Client: The target is a gamma-glutamylcyclotransferase from Carboxylicivirga. How does the starting minibinder sit on it?

Target: MSPNNGHYLFVYGTLLNNSDHPMATYLNQQAKFITSGFLVGKLYKVDDYPGAIVTQQIDERVYGQIYSLLSEEQVLNELDKYEETGVDFSEPCEYIREVVEVFDDFGMVFNCWVYLYNWPVDDLVHIPSGNYRAYLTQTS

Starting binder: NEEEEFEEMLDFVQYSAVYVRLNGSEEEKERQEKFRDELYEEIEETGDFKEALKKYQEKLIELLNQ

A model of the two together, with the target as the first chain:
């Protein structure tokens, strides 16, 4: 049985568990943590928050956490407002929500919703480790 | 040592899974998904995580060598 499309969410930034951010608390209450994982992509420092893009380079990874959303529509509606994306917001949105293949430690593929950075990254600081929490501890 | 061997096995499995998703045919992707499901079932049935992962690794090697 394939993973349930659209029921999983992958977070890699301010929504990671143990964050002090109110939306991280909301997610922890409205979703079930499944496991850690990664997508094939690059991570950038945008401001006080990160942005990820998807790539096709096998050695590029963005690390994060996979959640199962029991109330998918409700949670995604709130997250869209937080990320200022979707039909109610002016295009081009800074983030877009896409379904992306995300891998766990065993290479299990989860089809996850992910908020991907949608503006140019040319002038942003690249985070080579792909790990935002580790980046914050190293740069603080 | 045993810890290094296990980490290398996980690295291989992760790399191979990603490789199949990026470069594989639809058939290869379906086979990789089947092998992954078998791994999950074996862990659940036996509790022998290392042996289950070893079998998964062997199937991925076979898949990548065809």
């Amino acid at each position: 049985m394939s993973p349930n499309n659209g029921h999983y969410l992958f977070v890699y930034g301010t929504l990671l568990n143990n964050s002090d951010h109110p939306m991280a608390t909301y997610l922890n209450q409205q979703a079930k943590f499944i496991t850690s994982g990664f997508l094939v992509g690059k991570l950038y420092k945008v401001d006080d928050y990160p942005g990820a893009i998807v790539t096709q380079q096998i050695d590029e990874r963005v690390y994060g956490q996979i959640y199962s959303l029991l109330s998918e529509e409700q949670v995604l509606n709130e997250l869209d407002k937080y990320e200022e994306t979707g039909v109610d917001f002016s295009e081009p949105c800074e983030y877009i929500r896409e379904v992306v293949e995300v891998f766990d430690d065993f290479g299990m593929v989860f089809n996850c919703w992910v908020y991907l950075y949608n503006w140019p990254v040319d002038d942003l600081v690249h985070i080579p480790s792909g790990n935002y929490r580790a980046y914050l501890t190293q740069t603080s | 040592n045993e810890e290094e061997e296990f980490e290398e096995m996980l690295d291989f499995v992760q790399y191979s899974a990603v490789y199949v998703r990026l470069n594989g045919s639809e058939e290869e992707k379906e086979r990789q998904e089947k092998f992954r499901d078998e791994l999950y079932e074996e862990i659940e049935e036996t509790g022998d995580f290392k042996e289950a992962l070893k079998k998964y690794q062997e199937k991925l090697i076979e898949l990548l060598n065809q």

Consultant: All structures and binding effects here are calculated, not measured. The binder's first helix carries most of the interface. Its Leu10 and Val13 meet target Phe106, while Tyr15, Val18, Tyr19 and Leu22 gather around target Ile58. Binder Gln14 hydrogen-bonds to target Arg61, and binder Arg21 pairs with target Glu101. From the second helix, Arg36 and Tyr40 reach target Met108; from the third, Phe49 touches target Phe106.

Client: The first candidate mutates the binder's alanine 17 to tyrosine and phenylalanine 49 to tyrosine. What happens?

Consultant: Predicted binding is much weaker, with no reliable placement on the target. Ala17 lies against target Gly107, where a large ring may not fit, though the hydroxyl added beside target Phe106 could also matter.

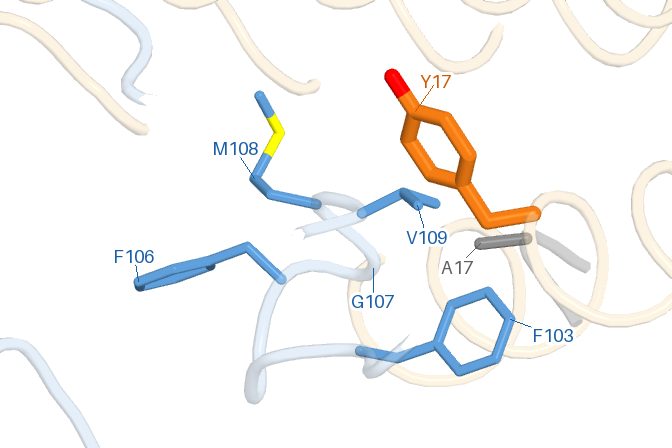
Alanine 17 to tyrosine near target Phe103 and Gly107, with the old side chain gray, the new one orange and target residues blue. Throughout, dashed lines are the polar contacts of just the one model drawn; the description keeps to bonds found in a majority of the models.

Client: What about alanine 17 to serine with arginine 21 to tyrosine?

Consultant: This is far more likely to bind, by the model, and becomes the incumbent, the design to build on and beat. Tyr21 replaces the salt bridge to target Glu101 with a hydrogen bond and lies against target Phe103 and Val109, plausibly a good surface for a ring. Ser17 only grazes the target loop around Gly107. Neither mutation can be credited alone.

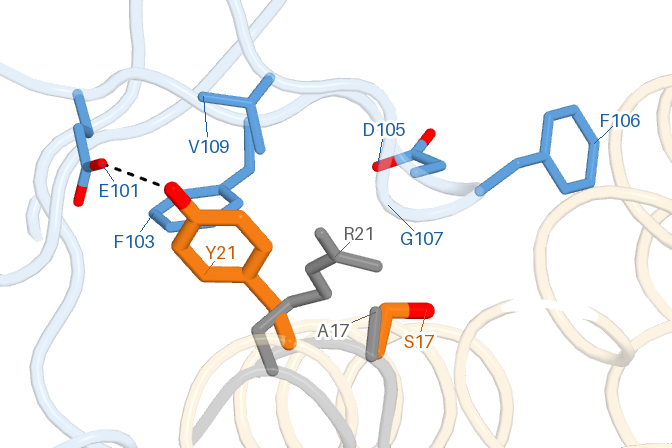
Arginine 21 to tyrosine and alanine 17 to serine, with target Glu101, Phe103, Gly107 and Val109.

Client: Tyrosine 19 to phenylalanine and leucine 22 to glycine?

Consultant: Predicted binding is far weaker, and no dependable pose emerges. Both original residues touch target Ile58. Glycine removes a hydrophobic side chain and tends to destabilize helices, making it the likelier cause.

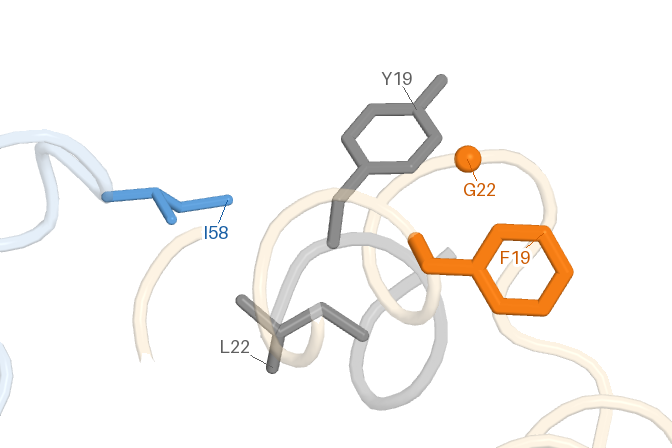
Tyrosine 19 to phenylalanine and leucine 22 to glycine, laid onto the earlier pose beside target Ile58.

Client: Glutamine 32 to leucine and tyrosine 40 to valine?

Consultant: The model makes this much less likely to bind. The binder shifts, and neither new residue keeps a lasting contact. Tyr40 hydrogen-bonds to target Asp104 and covers Phe106 and Met108 in the incumbent; valine is probably too short to substitute.

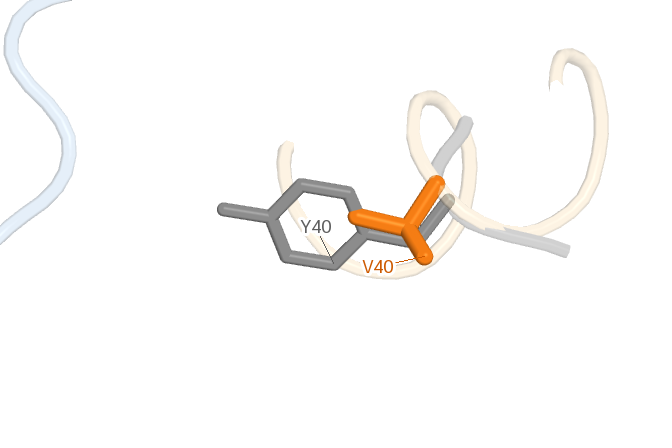
Tyrosine 40 to valine, with no target residue near enough to draw.

Client: Glutamine 32 to phenylalanine and leucine 53 to phenylalanine?

Consultant: Predicted binding is stronger, so both mutations join the incumbent. Their own contacts don't explain it: Phe32 just brushes target Gly107, and position 53 loses its hold on target Phe106. The benefit may come from a shifted pose, in which binder Leu10 meets Phe106 and Ser17 hydrogen-bonds to the Gly107 backbone.

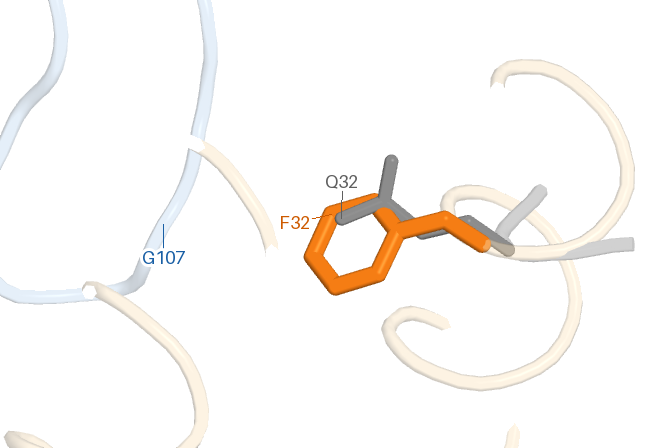
Glutamine 32 to phenylalanine near target Gly107.

Client: Leucine 10 to glutamine and lysine 29 to glutamate?

Consultant: The candidate is much less likely to bind, by the model, and has no convincing pose. It replaces a hydrophobic partner of target Phe106 with a polar one and puts a negative charge near target Glu101. Either could hurt.

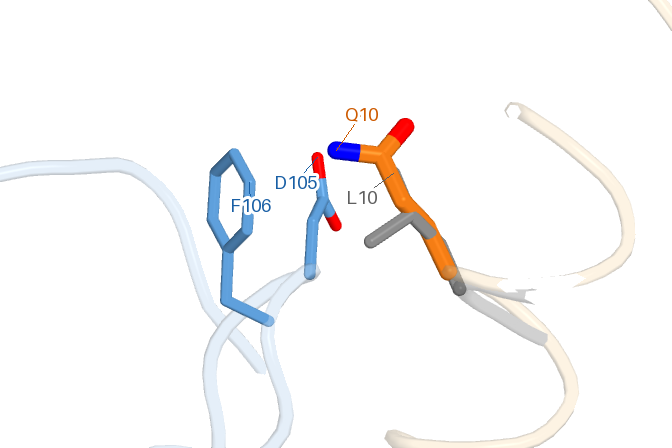
Leucine 10 to glutamine, laid onto the earlier pose by target Asp105 and Phe106.

Client: Valine 18 to threonine and aspartate 37 to phenylalanine?

Consultant: Predicted binding is far weaker, leaving the pose uncertain. Val18 nestles among target Phe38, Ile58 and Phe103, where a hydroxyl would probably be costly to bury. Asp37 only skims target Met108, but its mutation may contribute.

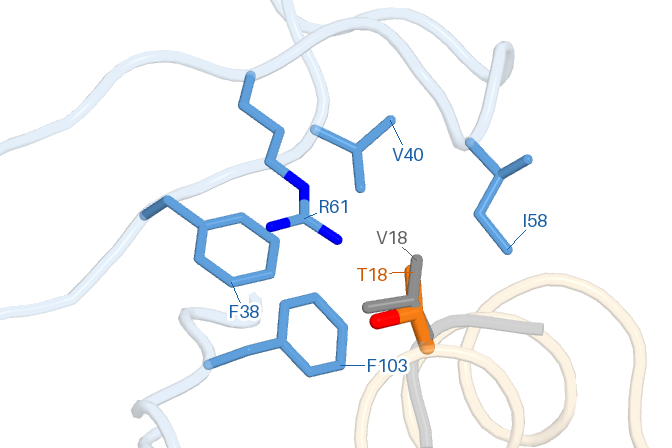
Valine 18 to threonine among target Phe38, Ile58 and Phe103.

Client: Tyrosine 15 to methionine and arginine 36 to valine?

Consultant: By the model, binding is much less likely. Met15 still touches target Ile58 and Val36 still touches target Met108. However, valine cannot make arginine's hydrogen bond to the target's Gly107 backbone, and binder Tyr40 loses its bond to the Phe106 backbone. That loop may be less well anchored.

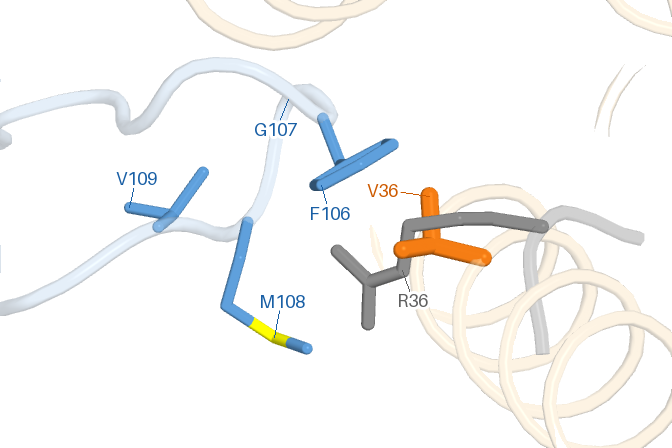
Arginine 36 to valine beside target Gly107 and Met108.

Client: Glutamine 14 to arginine and tyrosine 40 to arginine?

Consultant: Predicted binding is much weaker, despite salt bridges from Arg14 to target Asp105 and Arg40 to target Asp104. Arg14 sits close to the like charge of target Arg61, position 40 gives up target Phe106 and Met108, and the pose moves. The new charge pairs apparently don't compensate.

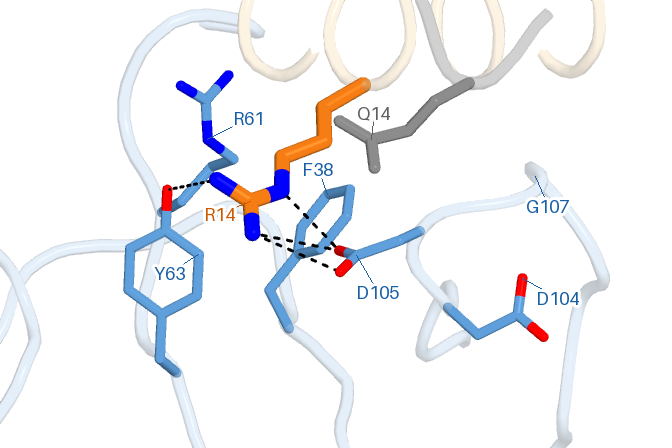
Glutamine 14 to arginine among target Phe38, Arg61, Tyr63 and Asp105.

Client: Glutamine 14 to arginine with tyrosine 21 to phenylalanine?

Consultant: This too is far less likely to bind, by the model. Phe21 keeps tyrosine's neighbors, and Arg14 again pairs with target Asp105. As before, binder Leu10 leaves target Phe106 and Ser17 leaves target Gly107. That repetition points to Arg14, without isolating it.

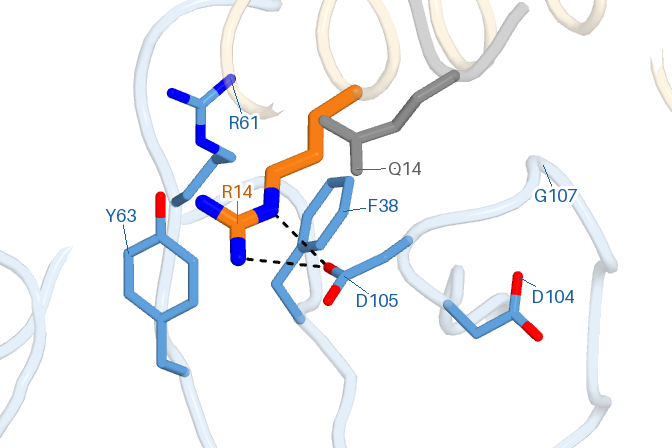
Glutamine 14 to arginine near target Phe38, Arg61 and Asp105.

Client: Glutamine 14 to valine?

Consultant: Predicted binding is stronger, and this becomes the incumbent. Valine gives up the hydrogen bond to target Arg61, keeps Phe38, and adds contact with Asp105 and Phe106. This lone mutation suggests that a compact nonpolar group suits the site better than a long polar one.

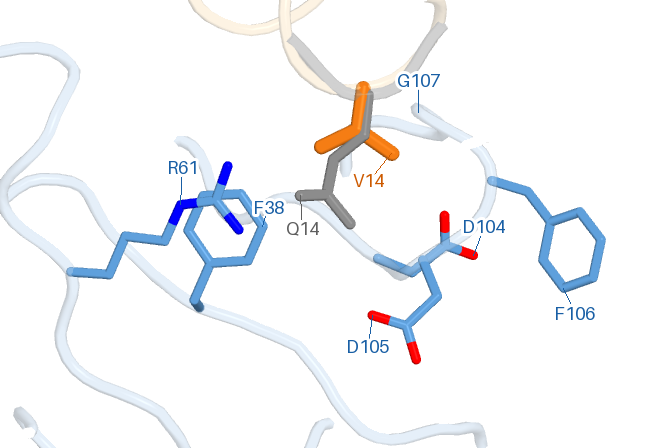
Glutamine 14 to valine beside target Phe38, Asp105 and Phe106.

Client: Tyrosine 21 to isoleucine and leucine 22 to methionine?

Consultant: Binding becomes much less likely, by the model. Both positions keep their target partners, including Phe103 for 21 and Ile58 for 22, but binder Arg36 and Tyr40 lose their bonds to the target backbone. The new shapes may seat the binder differently.

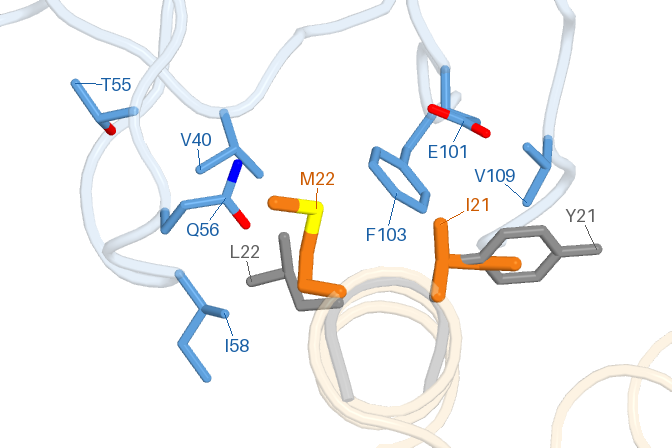
Tyrosine 21 to isoleucine and leucine 22 to methionine, with target Val40, Ile58, Phe103 and Val109.

Client: Leucine 10 to aspartate?

Consultant: Predicted binding is weaker. Contact with target Phe106 disappears, and Asp10 hovers at the edge of target Asp105, another acid. Like the earlier glutamine candidate, this suggests a hydrophobic preference here.

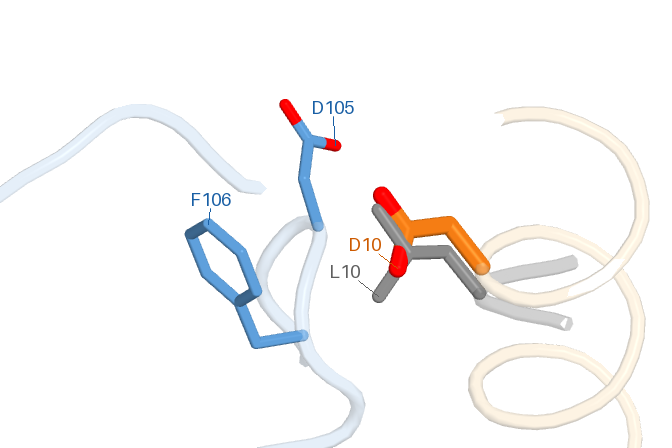
Leucine 10 to aspartate near target Asp105 and Phe106.

Client: Tyrosine 15 to threonine and tyrosine 19 to tryptophan?

Consultant: The model finds this far less likely to bind. Thr15 hardly reaches target Ile58, though Trp19 stays against it. Farther away, binder Arg36 and Tyr40 again lose their backbone bonds to the target. Which mutation is responsible is unclear.

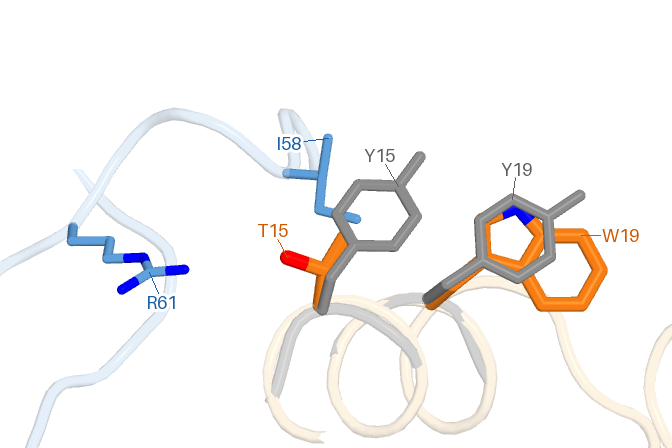
Tyrosine 15 to threonine and tyrosine 19 to tryptophan by target Ile58 and Arg61.

Client: Tyrosine 19 to aspartate and phenylalanine 32 to leucine?

Consultant: Predicted binding is much weaker. Asp19 sets a charge against hydrophobic target Ile58, probably a poor match. Leu32 drops the faint contact with target Gly107, and binder Ser17 loses its hydrogen bond there.

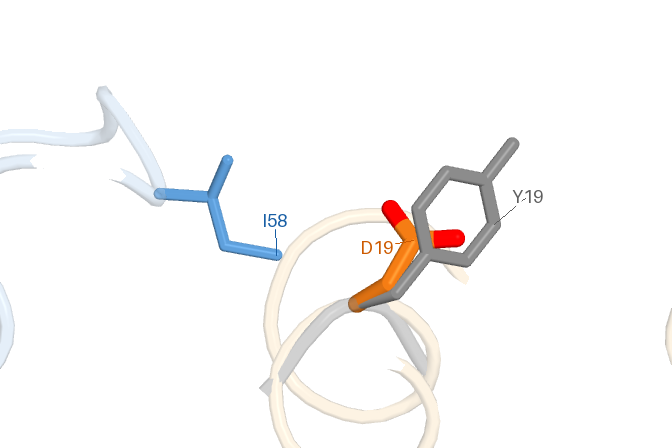
Tyrosine 19 to aspartate against target Ile58.

Client: Tyrosine 40 to phenylalanine?

Consultant: Predicted binding is about the same, and the incumbent stays. The ring still meets target Phe106, but the backbone hydrogen bond and the Met108 contact go. Given the valine and arginine candidates, the ring seems to matter more than its hydroxyl.

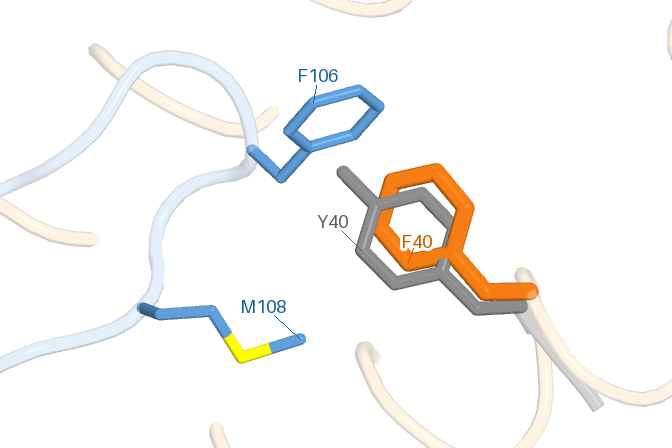
Tyrosine 40 to phenylalanine with target Phe106 and Met108.

Client: Tyrosine 15 to aspartate and serine 17 to alanine?

Consultant: It is about as likely to bind, by the model, so neither mutation is kept. Asp15 trades target Ile58 for a salt bridge with target Arg61. Ala17 still fits against target Phe103 and Gly107 without serine's hydrogen bond. Both may be tolerated, or their effects may cancel.

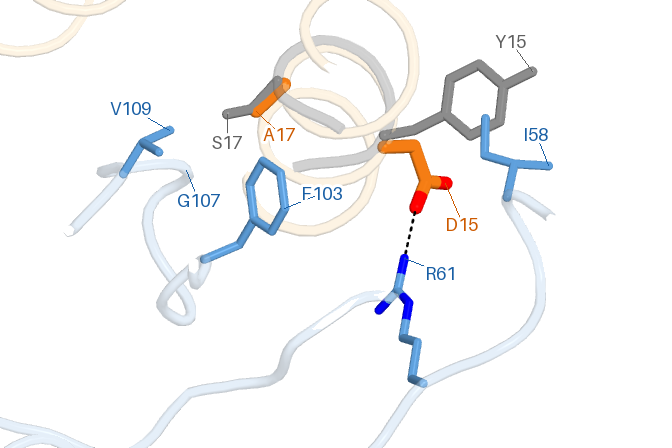
Serine 17 to alanine and tyrosine 15 to aspartate, with target Ile58, Arg61, Phe103 and Gly107.

Client: Which design is best overall?

Consultant: The incumbent, carrying Val14, Ser17, Tyr21, Phe32 and Phe53. Its predicted binding is far stronger than the starting design's, and its interface is confidently modelled.

Final binder: NEEEEFEEMLDFVVYSSVYVYLNGSEEEKERFEKFRDELYEEIEETGDFKEAFKKYQEKLIELLNQ

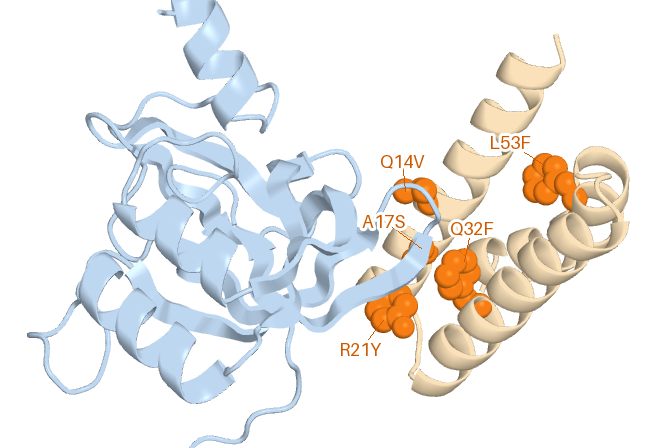
The final complex, with the target pale blue, the binder pale orange and the mutated side chains as orange spheres.

Client: What does this target want from a binder?

Consultant: The predictions favor a largely hydrophobic helix face. Binder Leu10 covers target Phe106, compact Val14 sits between Phe38 and Phe106, and Val18 meets Phe38, Ile58 and Phe103. Binder position 17 suits serine or alanine against target Gly107. Tyr21 lies over target Phe103 and Val109, while Tyr19 and Leu22 flank target Ile58.

On the second helix, they favor a ring at 40 against target Phe106, Arg36 reaching the target's Gly107 backbone, and Lys29 pairing with target Glu101.

They disfavor aspartate at 10 and, less certainly because those mutations come in pairs, arginine at 14, bulk at 17, polarity at 18, charge at 19 and glycine at 22. Extra salt bridges appear to be a poor substitute for a close nonpolar fit.